# Redesigning a nanobody against a BrnT family toxin

A threonine near the C-terminus of the target, a BrnT family toxin from Alphaproteobacteria, sits in a helix where the nanobody's CDR1 and CDR2 converge. Its side chain offers both a methyl group to pack against and a hydroxyl for hydrogen bonding. All structures and outcomes here come from computational prediction, judged at the interface, and none is measured.

The target sequence: MKIEYDEAKRLKILKERGLDLRESTEVLAGVYAEIEDARKDYGEARYRVWGFLRGRRVMLVWTPRGNAHRIITMRYAHEQEHEAIFRTLD

The starting nanobody: QVQLQESGGGLVQPGGSLRLSCSASGSTSGIKVMGWYRQALGKQRELVANINRRGRTFYIDSVKGRFTISRDNAKNMVYLQMNSLKPEDTAVYFCNALTRNSERPNLFYAYWGQGTQVTVSS

The predicted pose of the binder on its target:
């Protein structure tokens, strides 16, 4: 899996949240749910992924760039929001 | 393709009640989850409640005990009964529906209504 990201944003998120956008590959290799917004007015697809990093709940956003995932952001997920997605999706 | 239309928003005093309704049309047999999100001025859209086809519900803590989500699968309707409303509940409320992609089981599509304004003010 190829990923890309804005390096300045990666460093800011790492400093402020303790999350490294490079670790998005681990999230996408695990158990996750992925939601695409069906409104097609954004010009490109955006995917919101609810998953796990080292046992912690995370949410990341990515968009396609050729055969790569461009990782826009990643944050720790609010436990209720993450639970809501996993609890009701099946 | 799923189309969603909300109704039931309005102006209400603190402590009052409102009932939001959302009608789904189009390819509705594929809908797995319906729910309500809200967006206050200057804030990001946040989940309020959702419900699956079997009636399993989830609520954020700030609305538990005050809001009730329900669903009529035969009519493709979802409802949000909002009681004991507070000024902090003021927001645009959006109906949401999730359908599962048939080839990628982890992928879902989210459909949204245009939103209905709820204003709680004294």
């Amino acid at each position: 899996m190829k990923i890309e990201y804005d390096e300045a944003k990666r460093l800011k998120i790492l400093k402020e949240r303790g999350l490294d956008l490079r670790e998005s590959t681990e999230v996408l290799a695990g158990v996750y749910a992925e939601i695409e917004d069906a409104r097609k007015d954004y010009g490109e697809a955006r995917y919101r992924v609810w998953g796990f990093l080292r046992g912690r709940r995370v949410m990341l956003v990515w968009t396609p760039r050729g055969n790569a995932h461009r990782i826009i952001t990643m944050r720790y997920a609010h436990e209720q929001e993450h639970e809501a997605i996993f609890r009701t999706l099946d | 393709q799923v189309q969603l239309q909300e109704s039931g928003g309005g102006l209400v005093q603190p402590g009052g009640s409102l009932r939001l309704s959302c009608s789904a049309s189009g390819s509705t047999s594929g809908i797995k989850v319906m729910g309500w999100y809200r967006q206050a001025l200057g804030k990001q859209r946040e989940l309020v409640a959702n419900i699956n086809r079997r009636g399993r519900t989830f609520y954020i803590d700030s609305v538990k005990g005050r809001f009730t989500i329900s669903r009529d699968n035969a009519k493709n309707m979802v409802y949000l009964q909002m009681n004991s409303l507070k000024p902090e509940d003021t927001a645009v409320y959006f109906c949401n529906a999730l359908t599962r992609n048939s080839e990628r089981p982890n992928l879902f599509y989210a459909y949204w209504g245009q939103g209905t304004q709820v204003t709680v003010s004294s």

Numbering runs sequentially along each chain, without an antibody scheme. The threonine is the target's Thr88, in the helix that also carries Gln80, Ala84 and Arg87. Nearby, the nanobody's CDR3 pairs backbone to backbone with the target strand containing Glu34 and Glu36. Every replacement is in the nanobody, and each variant is built on, and compared with, the best design so far.

## Glu103→Ser

What does Glu103→Ser do to affinity for the target? It leaves predicted affinity about unchanged. Neither side chain makes a lasting target contact from this CDR3 position, so the lost charge probably matters little. The starting design stays.

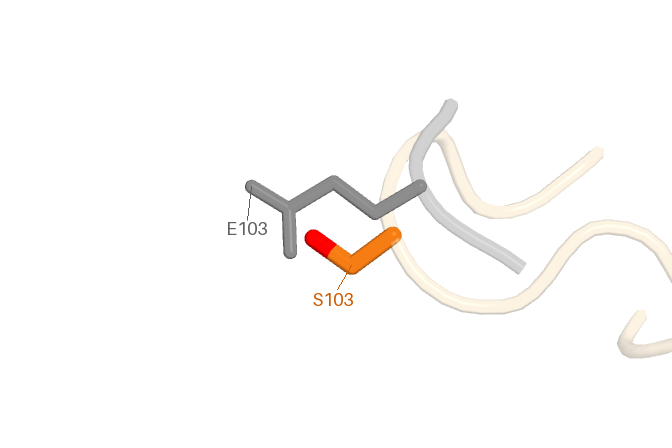
Glu103→Ser, with the old side chain gray and the new one orange; target residues, blue in these close-ups, are too distant to appear here. The close-ups each come from a single predicted structure, whose polar contacts are dashed; the text goes by what most predictions agree on, which may be fewer bonds.

## Asn52→Leu

Does Asn52→Leu favour or disfavour binding? It disfavours binding in the prediction and is dropped. Asn52 in CDR2 rests against the target's Thr88, while the variant cannot be placed reliably on the target. Leucine is similar in size but cannot hydrogen-bond, so this spot may prefer a polar amide.

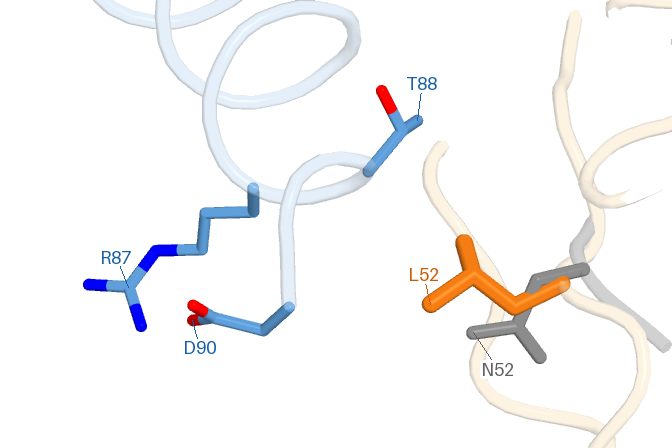
Asn52→Leu beside the target's Arg87, Thr88 and Asp90.

## Arg56→Ser and Asn106→Leu

Do Arg56→Ser and Asn106→Leu help or hurt? They hurt predicted binding badly and are discarded. Arg56 in CDR2 lies against the target's Arg87 and hydrogen-bonds to its backbone, despite their like charges. Asn106 in CDR3 touches the target's Tyr32 and pairs with the Glu34 backbone. Serine probably lacks arginine's reach, but with no dependable model of this complex, blame cannot be assigned.

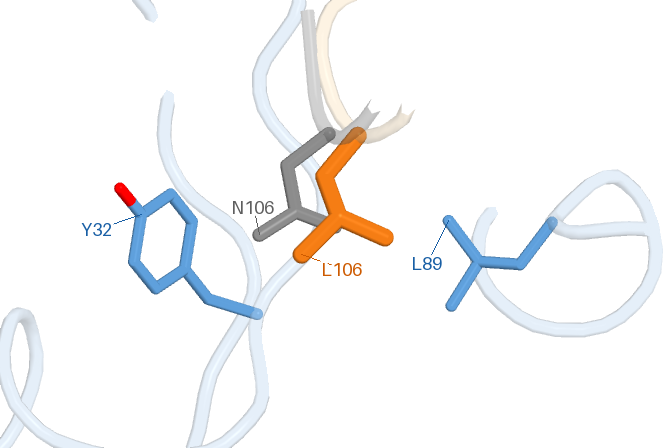
Asn106→Leu with the target's Tyr32 and Leu89.

## Arg100→Ser and Ala110→Ser

Are Arg100→Ser and Ala110→Ser expected to enhance or reduce affinity? They are expected to do neither, and the starting design stands. In CDR3, Arg100 only grazes the target's Leu89 and Asp90, so serine gives up little. Ser110 keeps alanine's backbone hydrogen bonds to the target's Glu36 and Ala38, which need no particular side chain.

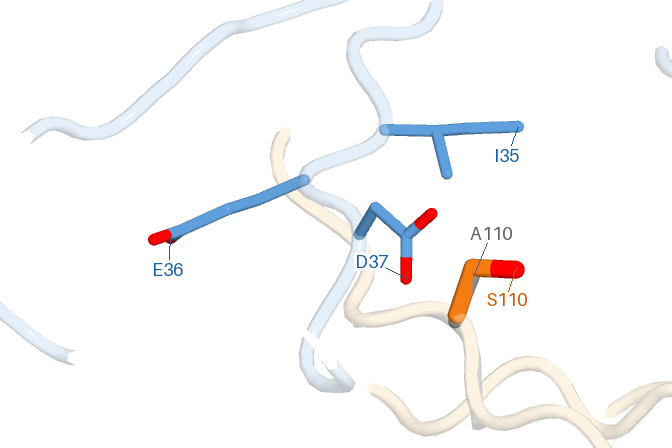
Ala110→Ser near the target's Ile35, Glu36 and Asp37.

## Leu98→Phe, Arg104→Leu, Asn106→Arg and Tyr109→Leu

Do Leu98→Phe, Arg104→Leu, Asn106→Arg and Tyr109→Leu cost us anything in binding? Yes, much predicted binding is lost, and none is kept. All sit in CDR3, where Leu98 meets the target's Ile35 and Leu89, Arg104 forms a salt bridge with Glu34, Asn106 touches Tyr32, and Tyr109 covers Glu36. Leucine cannot supply that salt bridge, and phenylalanine may crowd its neighbours, but the variant yields no trustworthy pose to check either idea.

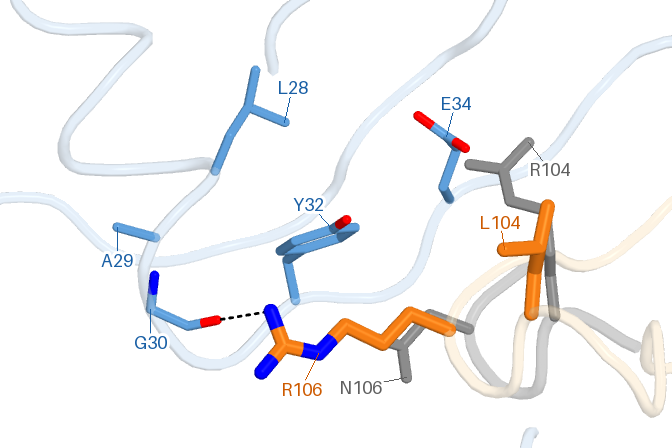
Asn106→Arg and Arg104→Leu near the target's Gly30, Tyr32 and Glu34.

## Thr57→Ala and Ala110→Glu

Do Thr57→Ala and Ala110→Glu reduce affinity? No, predicted affinity increases, and this becomes the best design so far. Position 57 in CDR2 has no stable contact before or after. Glu110 retains the backbone pairing, packs against the target's Ile35 and forms a salt bridge with Arg48. These additions plausibly outweigh repulsion from the target's nearby Asp37, although glutamate is not tested alone.

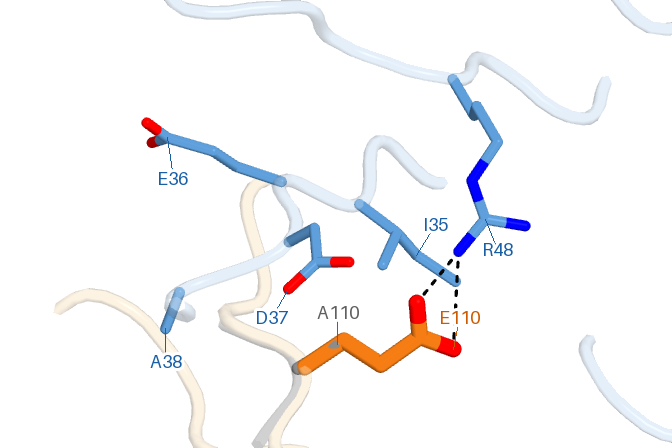
Ala110→Glu among the target's Ile35, Glu36, Asp37, Ala38 and Arg48.

## Phe58→Tyr and Arg104→His

What do Phe58→Tyr and Arg104→His do to affinity? They lower it in the prediction and are set aside. In CDR2, tyrosine covers the same target residues as phenylalanine: Gln80, Glu83, Ala84 and Arg87. Histidine, shorter than arginine and mostly uncharged, loses the salt bridge to the target's Glu34, making it the likelier cause.

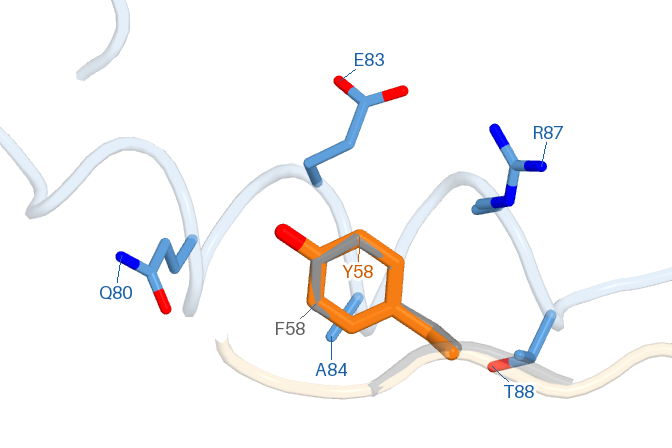
Phe58→Tyr against the target's Gln80, Glu83, Ala84 and Arg87.

## Tyr59→Asn and Asn106→Lys

Do Tyr59→Asn and Asn106→Lys favour or disfavour binding? They favour modelled binding, and both are carried forward. Asn59 in CDR2 brushes the target's Gln80, where tyrosine had no steady partner. Lys106 keeps asparagine's contacts with the target's Tyr32 and Glu34. Elsewhere, the nanobody's Leu47 meets the target's Glu81, and its Arg54 gains a salt bridge to Asp90. The benefit may be indirect, since local contacts hardly change.

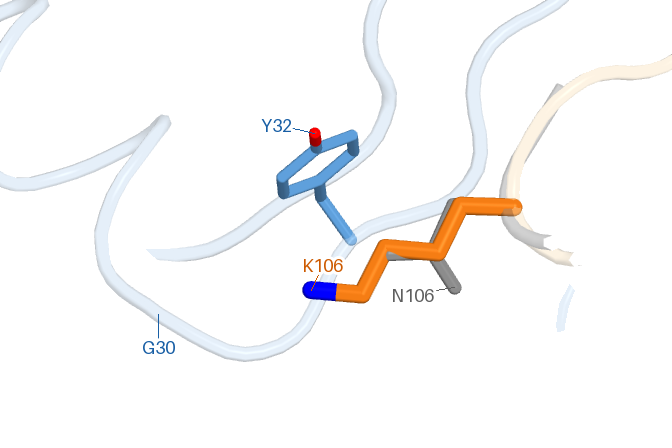
Asn106→Lys beside the target's Gly30 and Tyr32.

## Phe58→Tyr

Does Phe58→Tyr alone help or hurt? Neither, according to the prediction, so phenylalanine stays. The ring again covers the same face of the target helix, and the hydroxyl adds no contact. The nanobody's Arg54 loses its salt bridge without evident cost. This points to Arg104→His as the source of the earlier decline, though the background now differs.

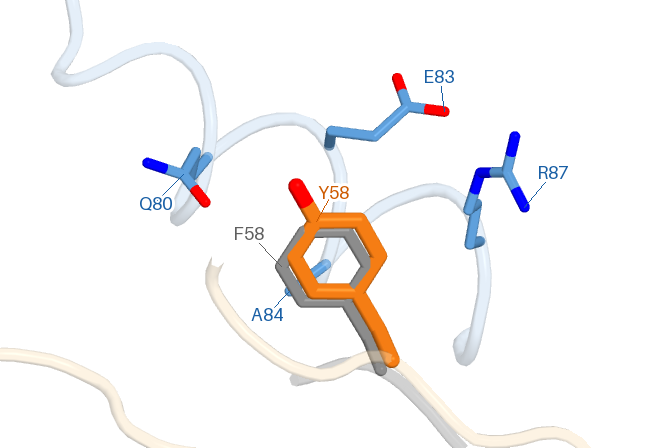
Phe58→Tyr with the target's Gln80, Glu83, Ala84 and Arg87.

## Ala57→Leu

Is Ala57→Leu expected to enhance or reduce affinity? It is expected to enhance it, giving a new best design so far. Alanine only skims the target's Arg87, while the longer leucine skims Thr88 too. Extra nonpolar surface at the rim may help, but such faint contacts explain little. The gain comes despite the nanobody's Arg54 losing its bridge to the target's Asp90.

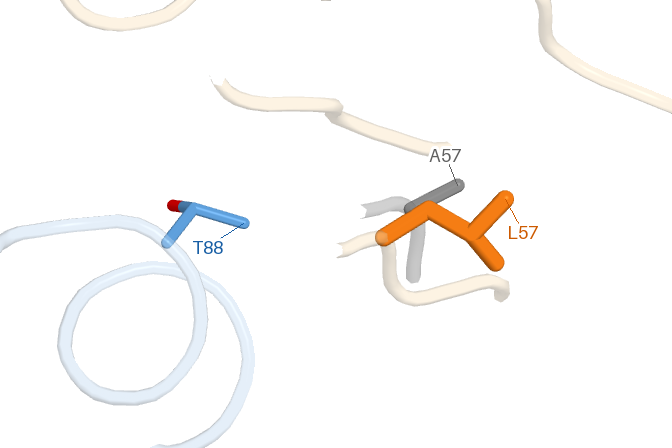
Ala57→Leu near the target's Thr88.

## Thr28→Ile, Lys32→Asn, Thr99→Val and Tyr109→Ile

Do Thr28→Ile, Lys32→Asn, Thr99→Val and Tyr109→Ile cost us any binding? No, predicted binding improves, and all four are kept. Positions 28 and 32 in CDR1 and 99 in CDR3 have no persistent target contact either way. Ile109 packs against the target's Ala38 as well as Glu36, and β-branched side chains generally suit strands. Repulsion between the nanobody's Arg45 and the target's Arg39 also disappears. Isoleucine is a plausible contributor, but the credit belongs to the group.

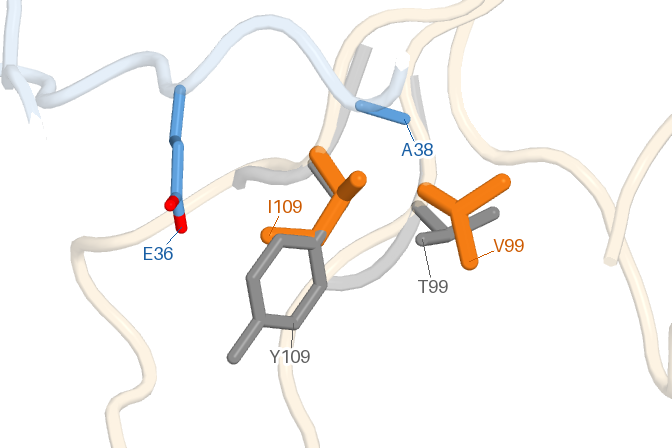
Tyr109→Ile and Thr99→Val, with the target's Glu36 and Ala38.

## Asn52→Gln, Phe58→Ser, Arg104→Met and Phe108→Arg

Do Asn52→Gln, Phe58→Ser, Arg104→Met and Phe108→Arg reduce affinity? Yes, predicted affinity falls sharply, and the variant is rejected. Gln52 loses the hydrogen bond that asparagine now makes to the target's Thr88 backbone. Ser58 hydrogen-bonds to the target's Arg87 but packs only against Ala84. Met104 cannot form the salt bridge to the target's Glu34, and Arg108 in CDR3 keeps its backbone pairing but leaves Leu89. Any of these losses could contribute.

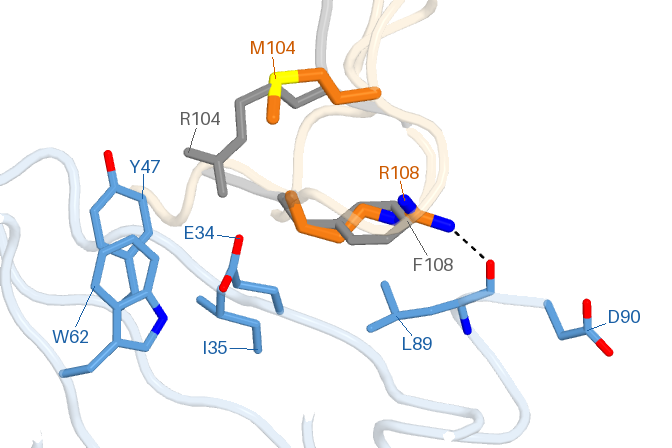
Phe108→Arg and Arg104→Met near the target's Glu34, Ile35, Tyr47 and Leu89.

## Arg56→His, Phe58→Leu, Leu107→Phe and Tyr111→His

What do Arg56→His, Phe58→Leu, Leu107→Phe and Tyr111→His do to affinity? They lower it greatly in the model, and none is retained. His56 loses arginine's hold on the target's Arg87, and Leu58 no longer reaches Gln80 or Arg87. In CDR3, Phe107 keeps the target's Glu34 but loses Tyr47, while His111 still touches Ala38. The nanobody's Arg104 also loses its salt bridge, so the damage seems spread across both helix and strand.

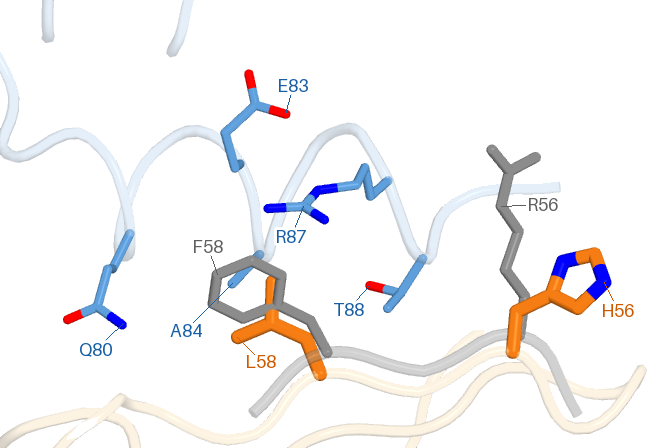
Phe58→Leu and Arg56→His beside the target's Gln80, Glu83, Ala84, Arg87 and Thr88.

## Asn50→Phe and Phe58→Asp

Do Asn50→Phe and Phe58→Asp favour or disfavour binding? They strongly disfavour computed binding and are dropped. Asn50 in CDR2 hydrogen-bonds to the target's Thr88 and the Ala84 backbone; phenylalanine adds packing against Ile85 but forfeits those bonds. Asp58 forms a salt bridge with the target's Arg87 yet leaves Gln80 and Glu83. The helix appears to prefer the original arrangement of amide and ring, even with a new charge pair on offer.

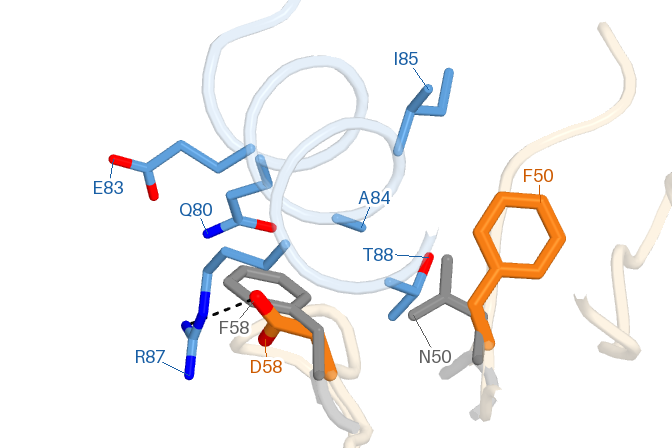
Phe58→Asp and Asn50→Phe along the target helix from Gln80 to Thr88.

## Lys106→Asn and Glu110→Gly

Do Lys106→Asn and Glu110→Gly help or hurt? They hurt predicted binding, so lysine and glutamate stay. Position 106 keeps the same contacts. Gly110 preserves the backbone pairing but loses the packing against the target's Ile35 and the salt bridge to Arg48. This fits a useful role for glutamate, though glycine's flexibility or the loss of lysine could also matter.

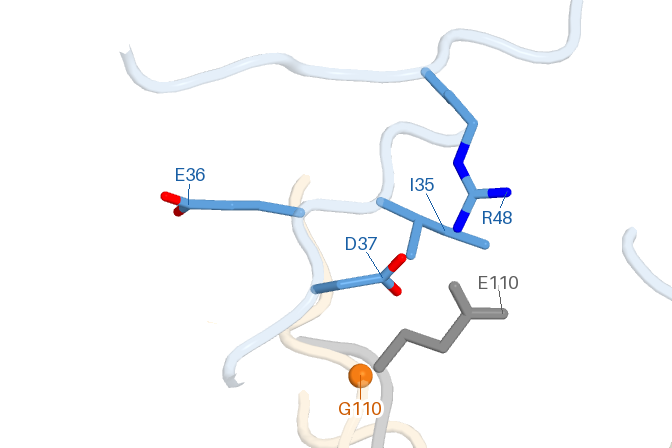
Glu110→Gly with the target's Ile35, Glu36, Asp37 and Arg48.

## Val33→Asp and Ile109→Tyr

Are Val33→Asp and Ile109→Tyr expected to enhance or reduce affinity? They are expected to reduce it substantially, and neither is kept. Asp33 in CDR1 still touches the target's Thr88 but puts a charge where valine was nonpolar. Tyr109 keeps the target's Glu36 and loses Ala38. Because earlier designs accommodate this tyrosine, the cost of stripping water from aspartate is a reasonable but unproven suspect.

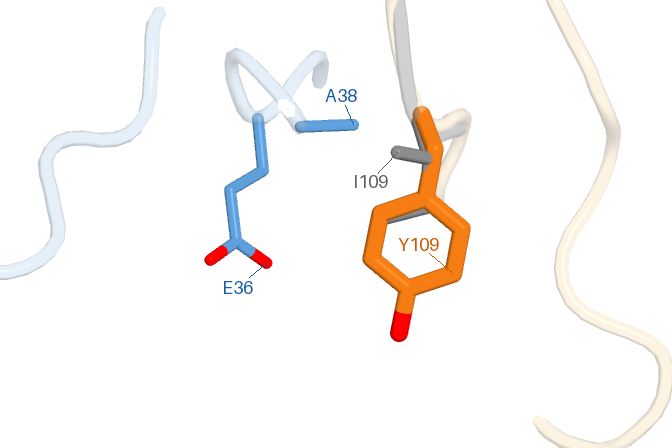
Ile109→Tyr beside the target's Glu36 and Ala38.

## Ile51→Tyr and Ile109→His

Do Ile51→Tyr and Ile109→His cost us anything in binding? Yes, the predicted loss is large, and both are discarded. Tyr51 in CDR2 gives up isoleucine's glancing contact with the target's Thr88. His109 trades packing against the target's Glu36 and Ala38 for a hydrogen bond to Glu36. Position 51 usually faces into a nanobody's core, so a bulky ring might disturb CDR2; consistent with that, Asn50 loses its bond to the target's Ala84 backbone.

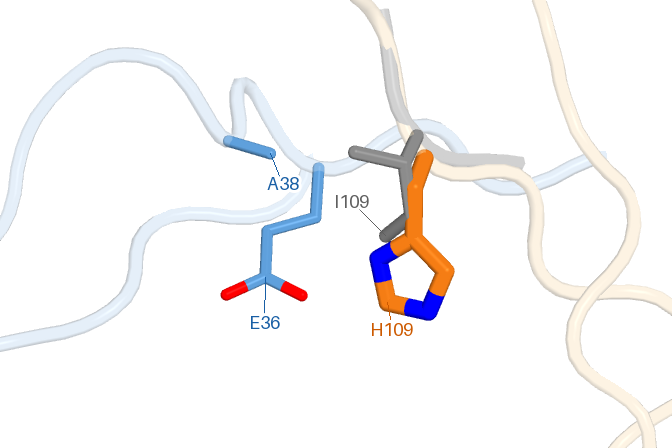
Ile109→His next to the target's Glu36 and Ala38.

## The best design and what this target wants

The best design overall carries Thr28→Ile, Lys32→Asn, Thr57→Leu, Tyr59→Asn, Thr99→Val, Asn106→Lys, Tyr109→Ile and Ala110→Glu. Its interface is confidently modelled, and its predicted binding is far better than the starting nanobody's.

Its sequence: QVQLQESGGGLVQPGGSLRLSCSASGSISGINVMGWYRQALGKQRELVANINRRGRLFNIDSVKGRFTISRDNAKNMVYLQMNSLKPEDTAVYFCNALVRNSERPKLFIEYWGQGTQVTVSS

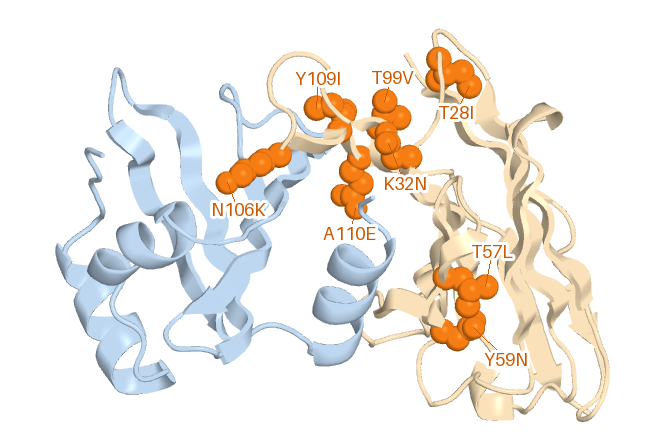
The whole final complex, target pale blue and nanobody pale orange, with side chains that differ from the start as orange spheres.

Along the target's helix, the predictions favour a nanobody with nonpolar Val33 and the short amides Asn50 and Asn52 around Thr88, long Arg56 reaching the Arg87 backbone, and leucine at the rim in position 57. Position 58 suits an aromatic ring, either phenylalanine or tyrosine.

Along the target's strand, they favour backbone pairing through nanobody positions 106, 108 and 110, with hydrophobic packing from Leu98, Leu107, Phe108 and Ile109. Charges suit positions with an opposite partner: Arg104 facing the target's Glu34, and Glu110 facing its Arg48.

The predictions argue against removing those salt bridges, enlarging the asparagines, placing charge at position 33, or exchanging broad packing for a single polar contact. Most of these lessons come from combined replacements, so they are firmer for the pattern than for any one residue.